# A nanobody against the strand and helices of an AB hydrolase-1 domain

A valine in a short strand of this AB hydrolase-1 domain-containing protein offered the starting nanobody both a greasy side chain and a backbone to pair with. Helices and loops made up the rest of the site. All structures and changes in binding described here were computed, not measured.

Target: MFDGFTLDRIDVGTATLRVRHGGSGPPIVLLHGHPRTHVTWQHVAPALAAEHTVVCPDLRGYGRSSKPPAGDDFSGYGKRAMAGDIVALMARLGHERFAVAGHDRGCYVAMRLALDHPSAVSHLAVLDGVPIGEALARADARFAARW

Starting nanobody, numbered sequentially along the chain: QVQLVESGGGLVQAGGSLRLSCAASGRTSSILAMGWFRQAQGKEREFVATIIIILDKTYYTNSVKGRFTISRDDATNTVYLQMNSLKPEDTAIYYCAATNLVSLDYYSLESLYAYWGQGTQVTVSS

That valine was the target's V126. The binder's CDR3 ran along target residues S122 to V126, making backbone hydrogen bonds, while CDR2 met the helical M111 and L115. Every change below is to the binder, and each mutant was compared with the baseline, the best design up to that point.

## CDR3 along the strand, and the CDR1 edge

S103E/D105V changed a CDR3 serine lying against the target's H123 and an aspartate salt-bridged to its R97. The mutant was flagged as probably looser than the baseline in the prediction. No reliable pose emerged. Losing the charge pair or crowding the strand could each have been responsible.

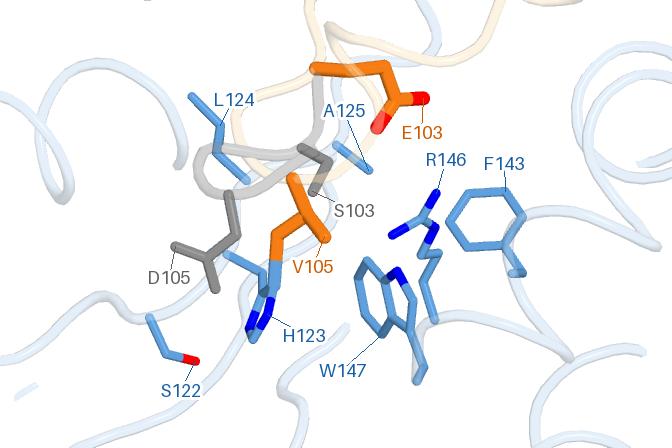
S103E/D105V near target H123 and F143, with old side chains gray, new ones orange and target residues blue. Only one of the repeated predictions is pictured each time, with dashes for its possible hydrogen bonds; some don't hold up in repeat predictions, and the text doesn't count them.

S103K changed only the serine beside H123. Its predicted effect was an impairment. Again the binder could not be placed with confidence. With both long, charged replacements faring poorly, the position may have little room.

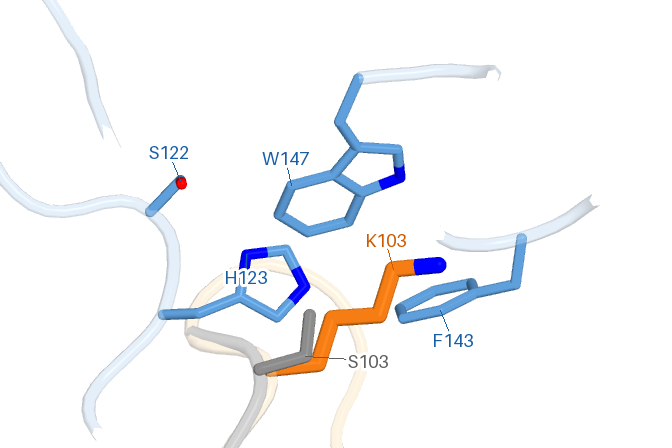
S103K laid onto the earlier pose, near target S122, H123, F143 and W147.

R27I replaced a CDR1 arginine that hydrogen-bonded to the backbone of target D128 and rested on G129. Predicted binding was on par with the baseline. Isoleucine made no lasting contact, suggesting that the arginine's hold on this loop contributed little.

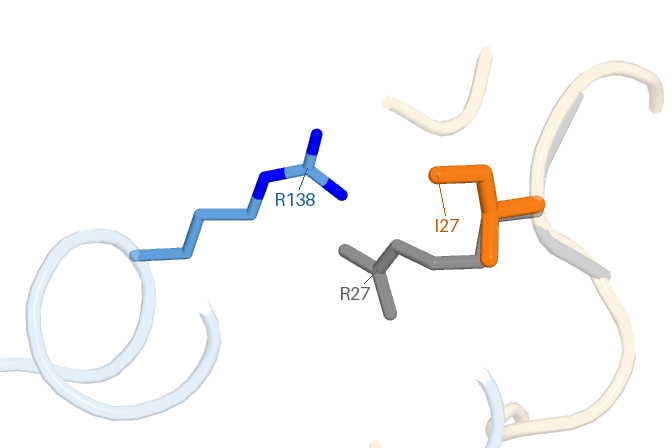
R27I with target R138, the old binder laid onto the new pose.

L104T/L112I changed two CDR3 leucines: L104 lay against target V121 and shared a backbone hydrogen bond with S122, and L112 touched A139. The pair was predicted to bind more loosely, and its pose was uncertain. Threonine offers less hydrophobic surface and isoleucine branches closer to the backbone, but their effects could not be separated.

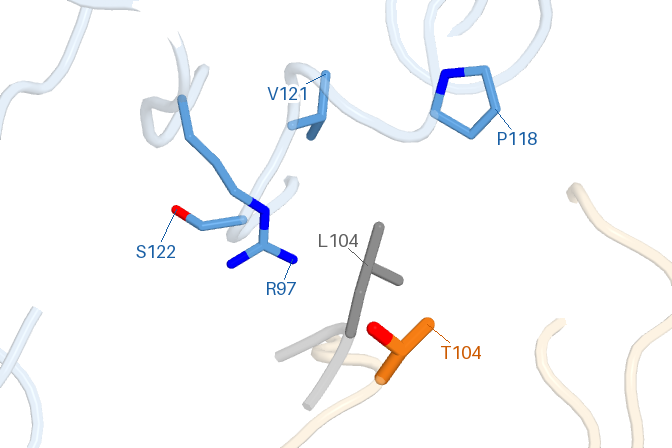
L104T laid onto the earlier pose, near target P118, V121 and S122.

L104F changed the leucine at V121 and S122 alone. The computed outcome was a probable improvement, and it became the baseline. Phenylalanine kept both contacts and reached the target's H123 and L124, although the binder's A114 lost touch with R138. The ring plausibly covered more of the hydrophobic surface beside the strand.

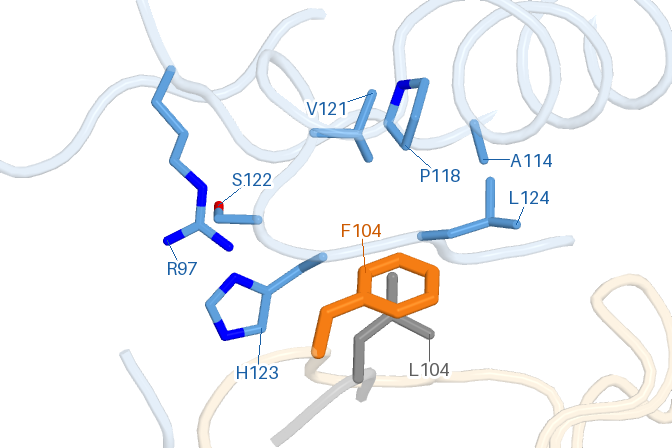
L104F among target V121, S122, H123 and L124.

## The hydrophobic helix and the arginine helix

I54F/A114E changed a CDR2 isoleucine touching target M111 and a CDR3 alanine that only grazed R142. Binding was predicted to be tighter, and both changes were carried forward. F54 spread across the target's M111, A114, L115 and L124, while E114 formed salt bridges with R138 and R142. The binder's T99 and the backbone of its L112 also gained hydrogen bonds to R142. A ring suits a greasy patch and an acid suits arginines, so either could have supplied the gain.

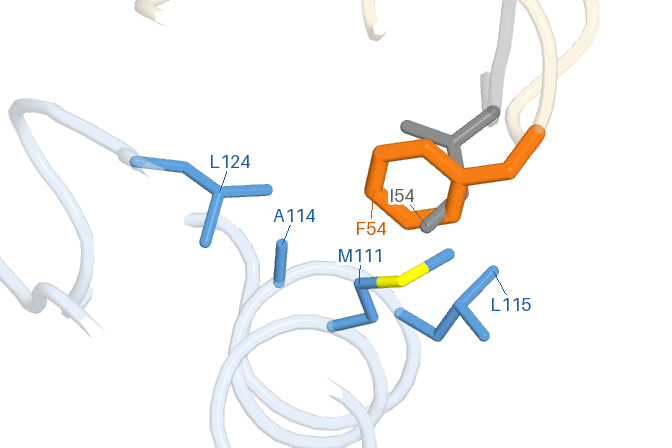
I54F against target M111, A114, L115 and L124.

S111T changed a CDR3 serine with no consistent target contact. It was flagged as probably indistinguishable from the baseline in modelled binding. Threonine just brushed R142, apparently too lightly to matter.

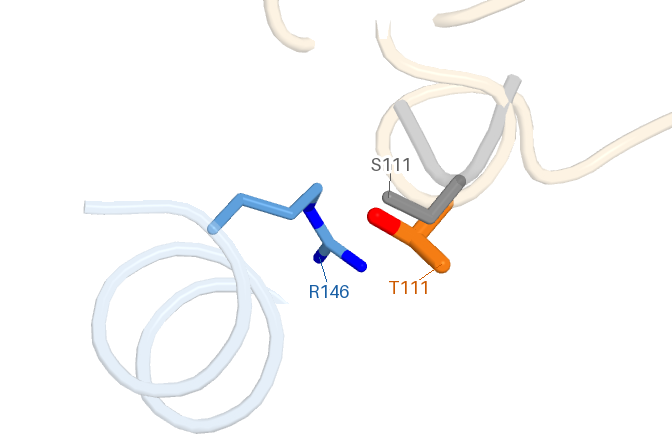
S111T near target R146.

S30P/T99I changed a CDR1 serine that skimmed target V126 and the CDR3 threonine hydrogen-bonded to R142. The prediction was a large impairment, and no dependable pose was found. Isoleucine cannot make the threonine's side-chain hydrogen bond, and proline could have distorted CDR1, but neither was tested alone.

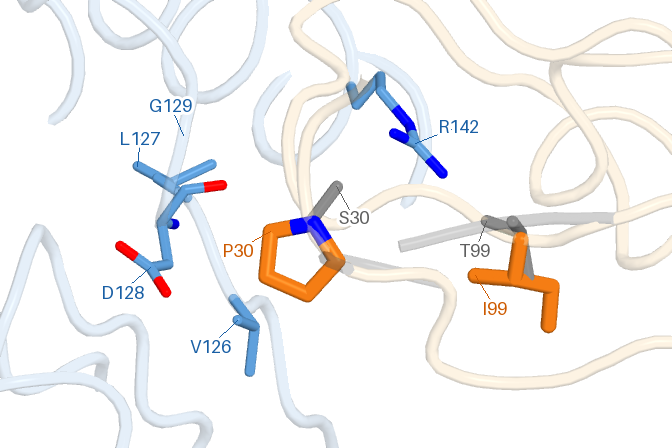
S30P/T99I laid onto the earlier pose, near target V126, D128 and R142.

L55F/F104Y changed the CDR2 leucine on target L115 and the phenylalanine along V121, S122 and H123. Predicted binding was far looser than the baseline. F55 took up the target's A114, L115 and L124, all of which F54 lost. Y104 kept V121 and the backbone bond to S122 but no longer lay against H123. The adjacent CDR2 rings may have competed for one patch, and the tyrosine hydroxyl may have been unwelcome in greasy surroundings.

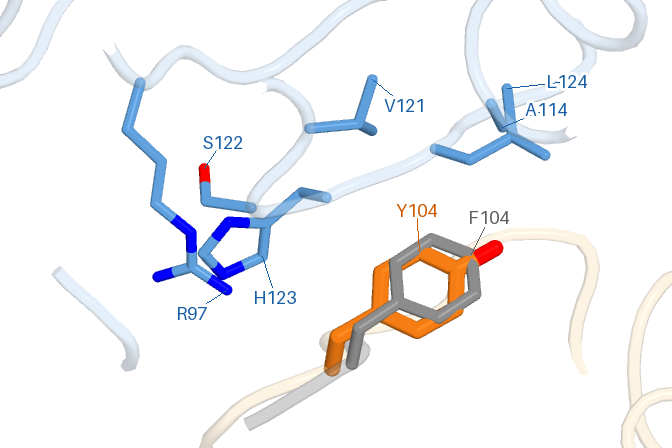
F104Y near target V121, S122, H123 and L124.

L101I/S111H changed a CDR3 leucine touching target A125, R142 and F143, along with the unengaged serine. The pair was a probable wash in the prediction. I101 added A139 and H111 reached A145, while F54 lost the target's A114. These small gains and losses may have cancelled.

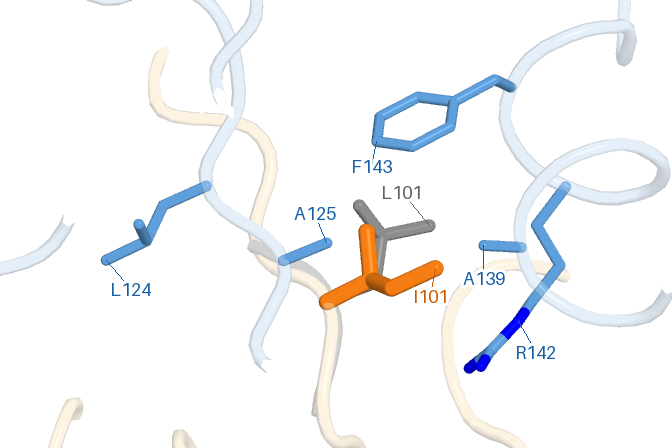
L101I among target A125, A139, R142 and F143.

R27M/L55N changed the arginine, now resting on target G129 and bonded to its backbone, and the leucine on L115. Binding was predicted to stay about level. M27 only skimmed G129 and V130, and N55 hardly reached L115. F54 lost M111, while E114 settled against R142. Neither replaced side chain appeared essential.

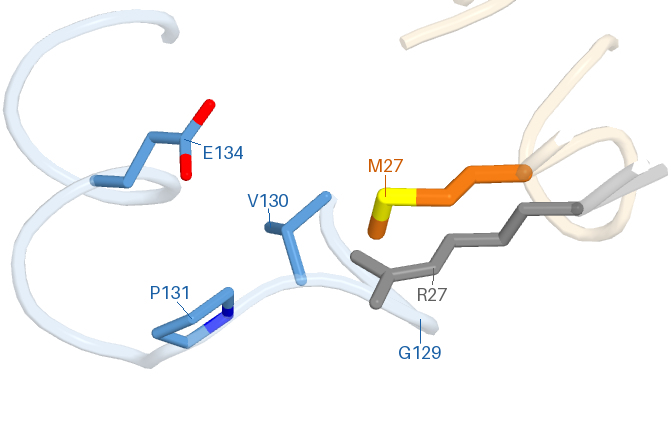
R27M near target G129, V130 and P131.

S111F put a large ring in place of the serine that lacked a stable contact. The mutant was flagged as probably looser in computed binding. F111 lay against target R138, and the hydrogen bond from T99 to R142 disappeared. Since threonine and histidine had been tolerated, the bulkier, greasier ring may have disturbed the polar contacts around the arginines.

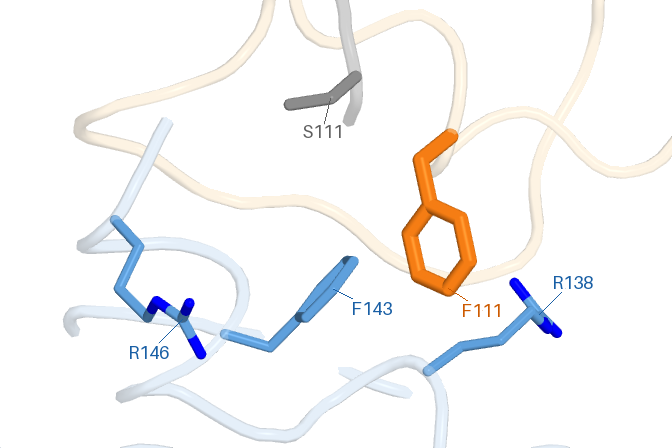
S111F near target R138, F143 and R146.

## CDR2 and the strand's flanks

L55M/Y106D changed the leucine on target L115 and a CDR3 tyrosine that had touched F143 at the start but by now had no regular partner. The prediction was a probable improvement, and the pair entered the baseline. M55 still lay against L115, and D106 made no persistent contact, so the contacts did not explain the gain.

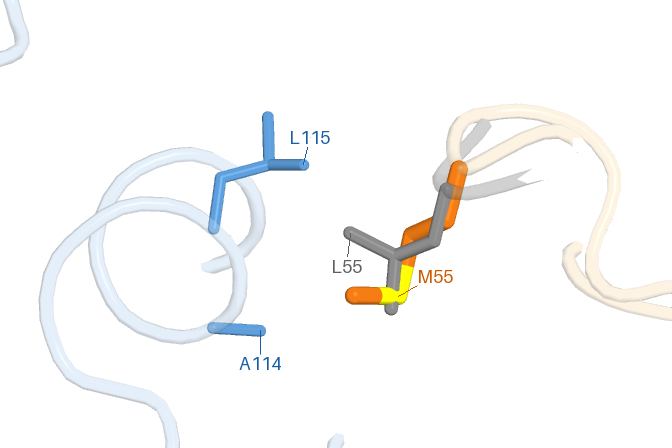
L55M beside target A114 and L115.

N100Y replaced a CDR3 asparagine that hydrogen-bonded to the backbone of target V126 through both its main chain and its side chain. Predicted binding was on par with the baseline. Tyrosine kept the main-chain bond and traded the other for contact with L127, R138 and F143, seemingly an even exchange.

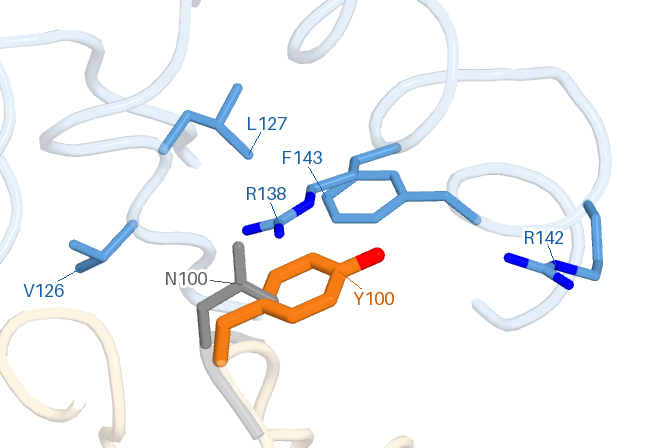
N100Y near target V126, L127, R138 and F143.

F54L shrank the ring covering the target's M111, A114, L115 and L124. The mutant was flagged as probably no different in predicted binding. Leucine retained M111 and L115, and the neighbouring M55 picked up the target's A114, though the binder's L32 lost M111. With methionine alongside, an aromatic ring seemed unnecessary here.

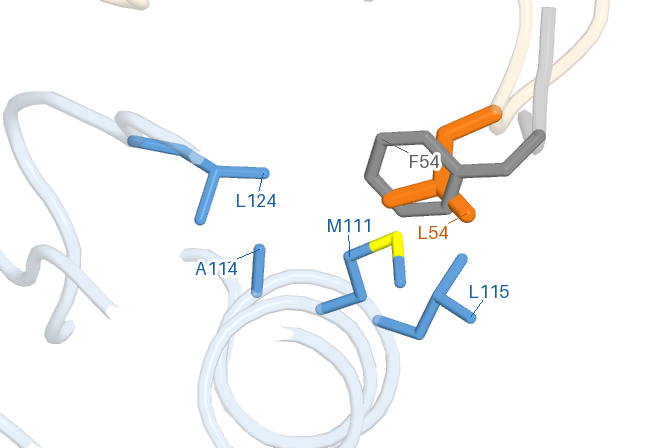
F54L against target M111, A114, L115 and L124.

S30H/F104I changed the serine, now against target D128, and the phenylalanine that touched the target's A114, V121, S122 and L124. The computed result was a probable wash. H30 spread over V126, L127 and D128. I104 kept V121 and S122, including the backbone bond, while the binder's S103 lost its hydrogen bond and packing with H123. The wider CDR1 contact may have offset the losses in CDR3.

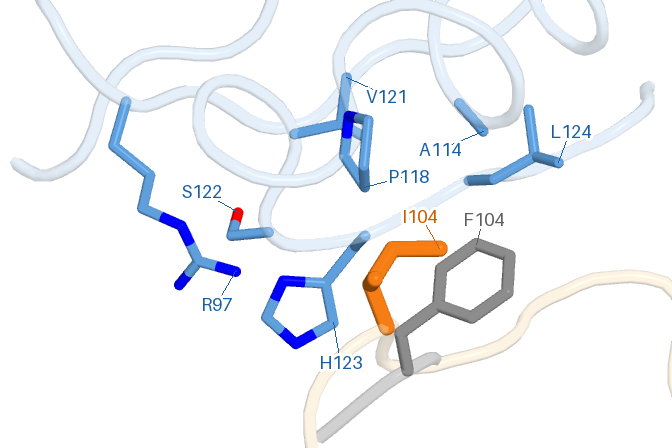
F104I near target A114, V121, S122 and L124.

## The resulting interface

The best design carried I54F/L55M/L104F/Y106D/A114E. It was predicted to bind far better than the starting nanobody, with moderate confidence in the modelled interface.

Final sequence: QVQLVESGGGLVQAGGSLRLSCAASGRTSSILAMGWFRQAQGKEREFVATIIIFMDKTYYTNSVKGRFTISRDDATNTVYLQMNSLKPEDTAIYYCAATNLVSFDDYSLESLYEYWGQGTQVTVSS

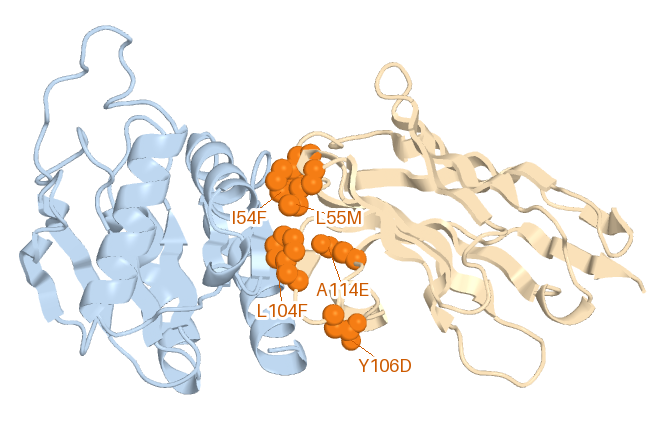
The final complex, with the target pale blue, the binder pale orange and the side chains that differ from the start as orange spheres.

The predictions favored a CDR3 paired with the target's backbone through binder positions 100, 102 and 104, which bonded to V126, L124 and S122. Along that stretch they favored a small serine at 103 beside H123 and a hydrophobe at 104, where phenylalanine gave the only gain traceable to a single change. Every baseline kept the binder's D105, which paired with target R97 in both the starting and final designs.

On the target's M111, A114, L115 and L124 patch, the predictions favored hydrophobic cover from the binder's L32, phenylalanine or leucine at 54, and methionine at 55, which arrived together with D106. Facing R138 and R142, they favored polar partners, with glutamate at binder position 114 and threonine at 99, though neither was isolated. Binder position 27 tolerated losing its arginine, and 100 accepted tyrosine.

The changes to avoid on predicted binding were a long, charged side chain at binder position 103, phenylalanine at 111, and the combinations L104T/L112I, S30P/T99I and L55F/F104Y, the latter two most of all.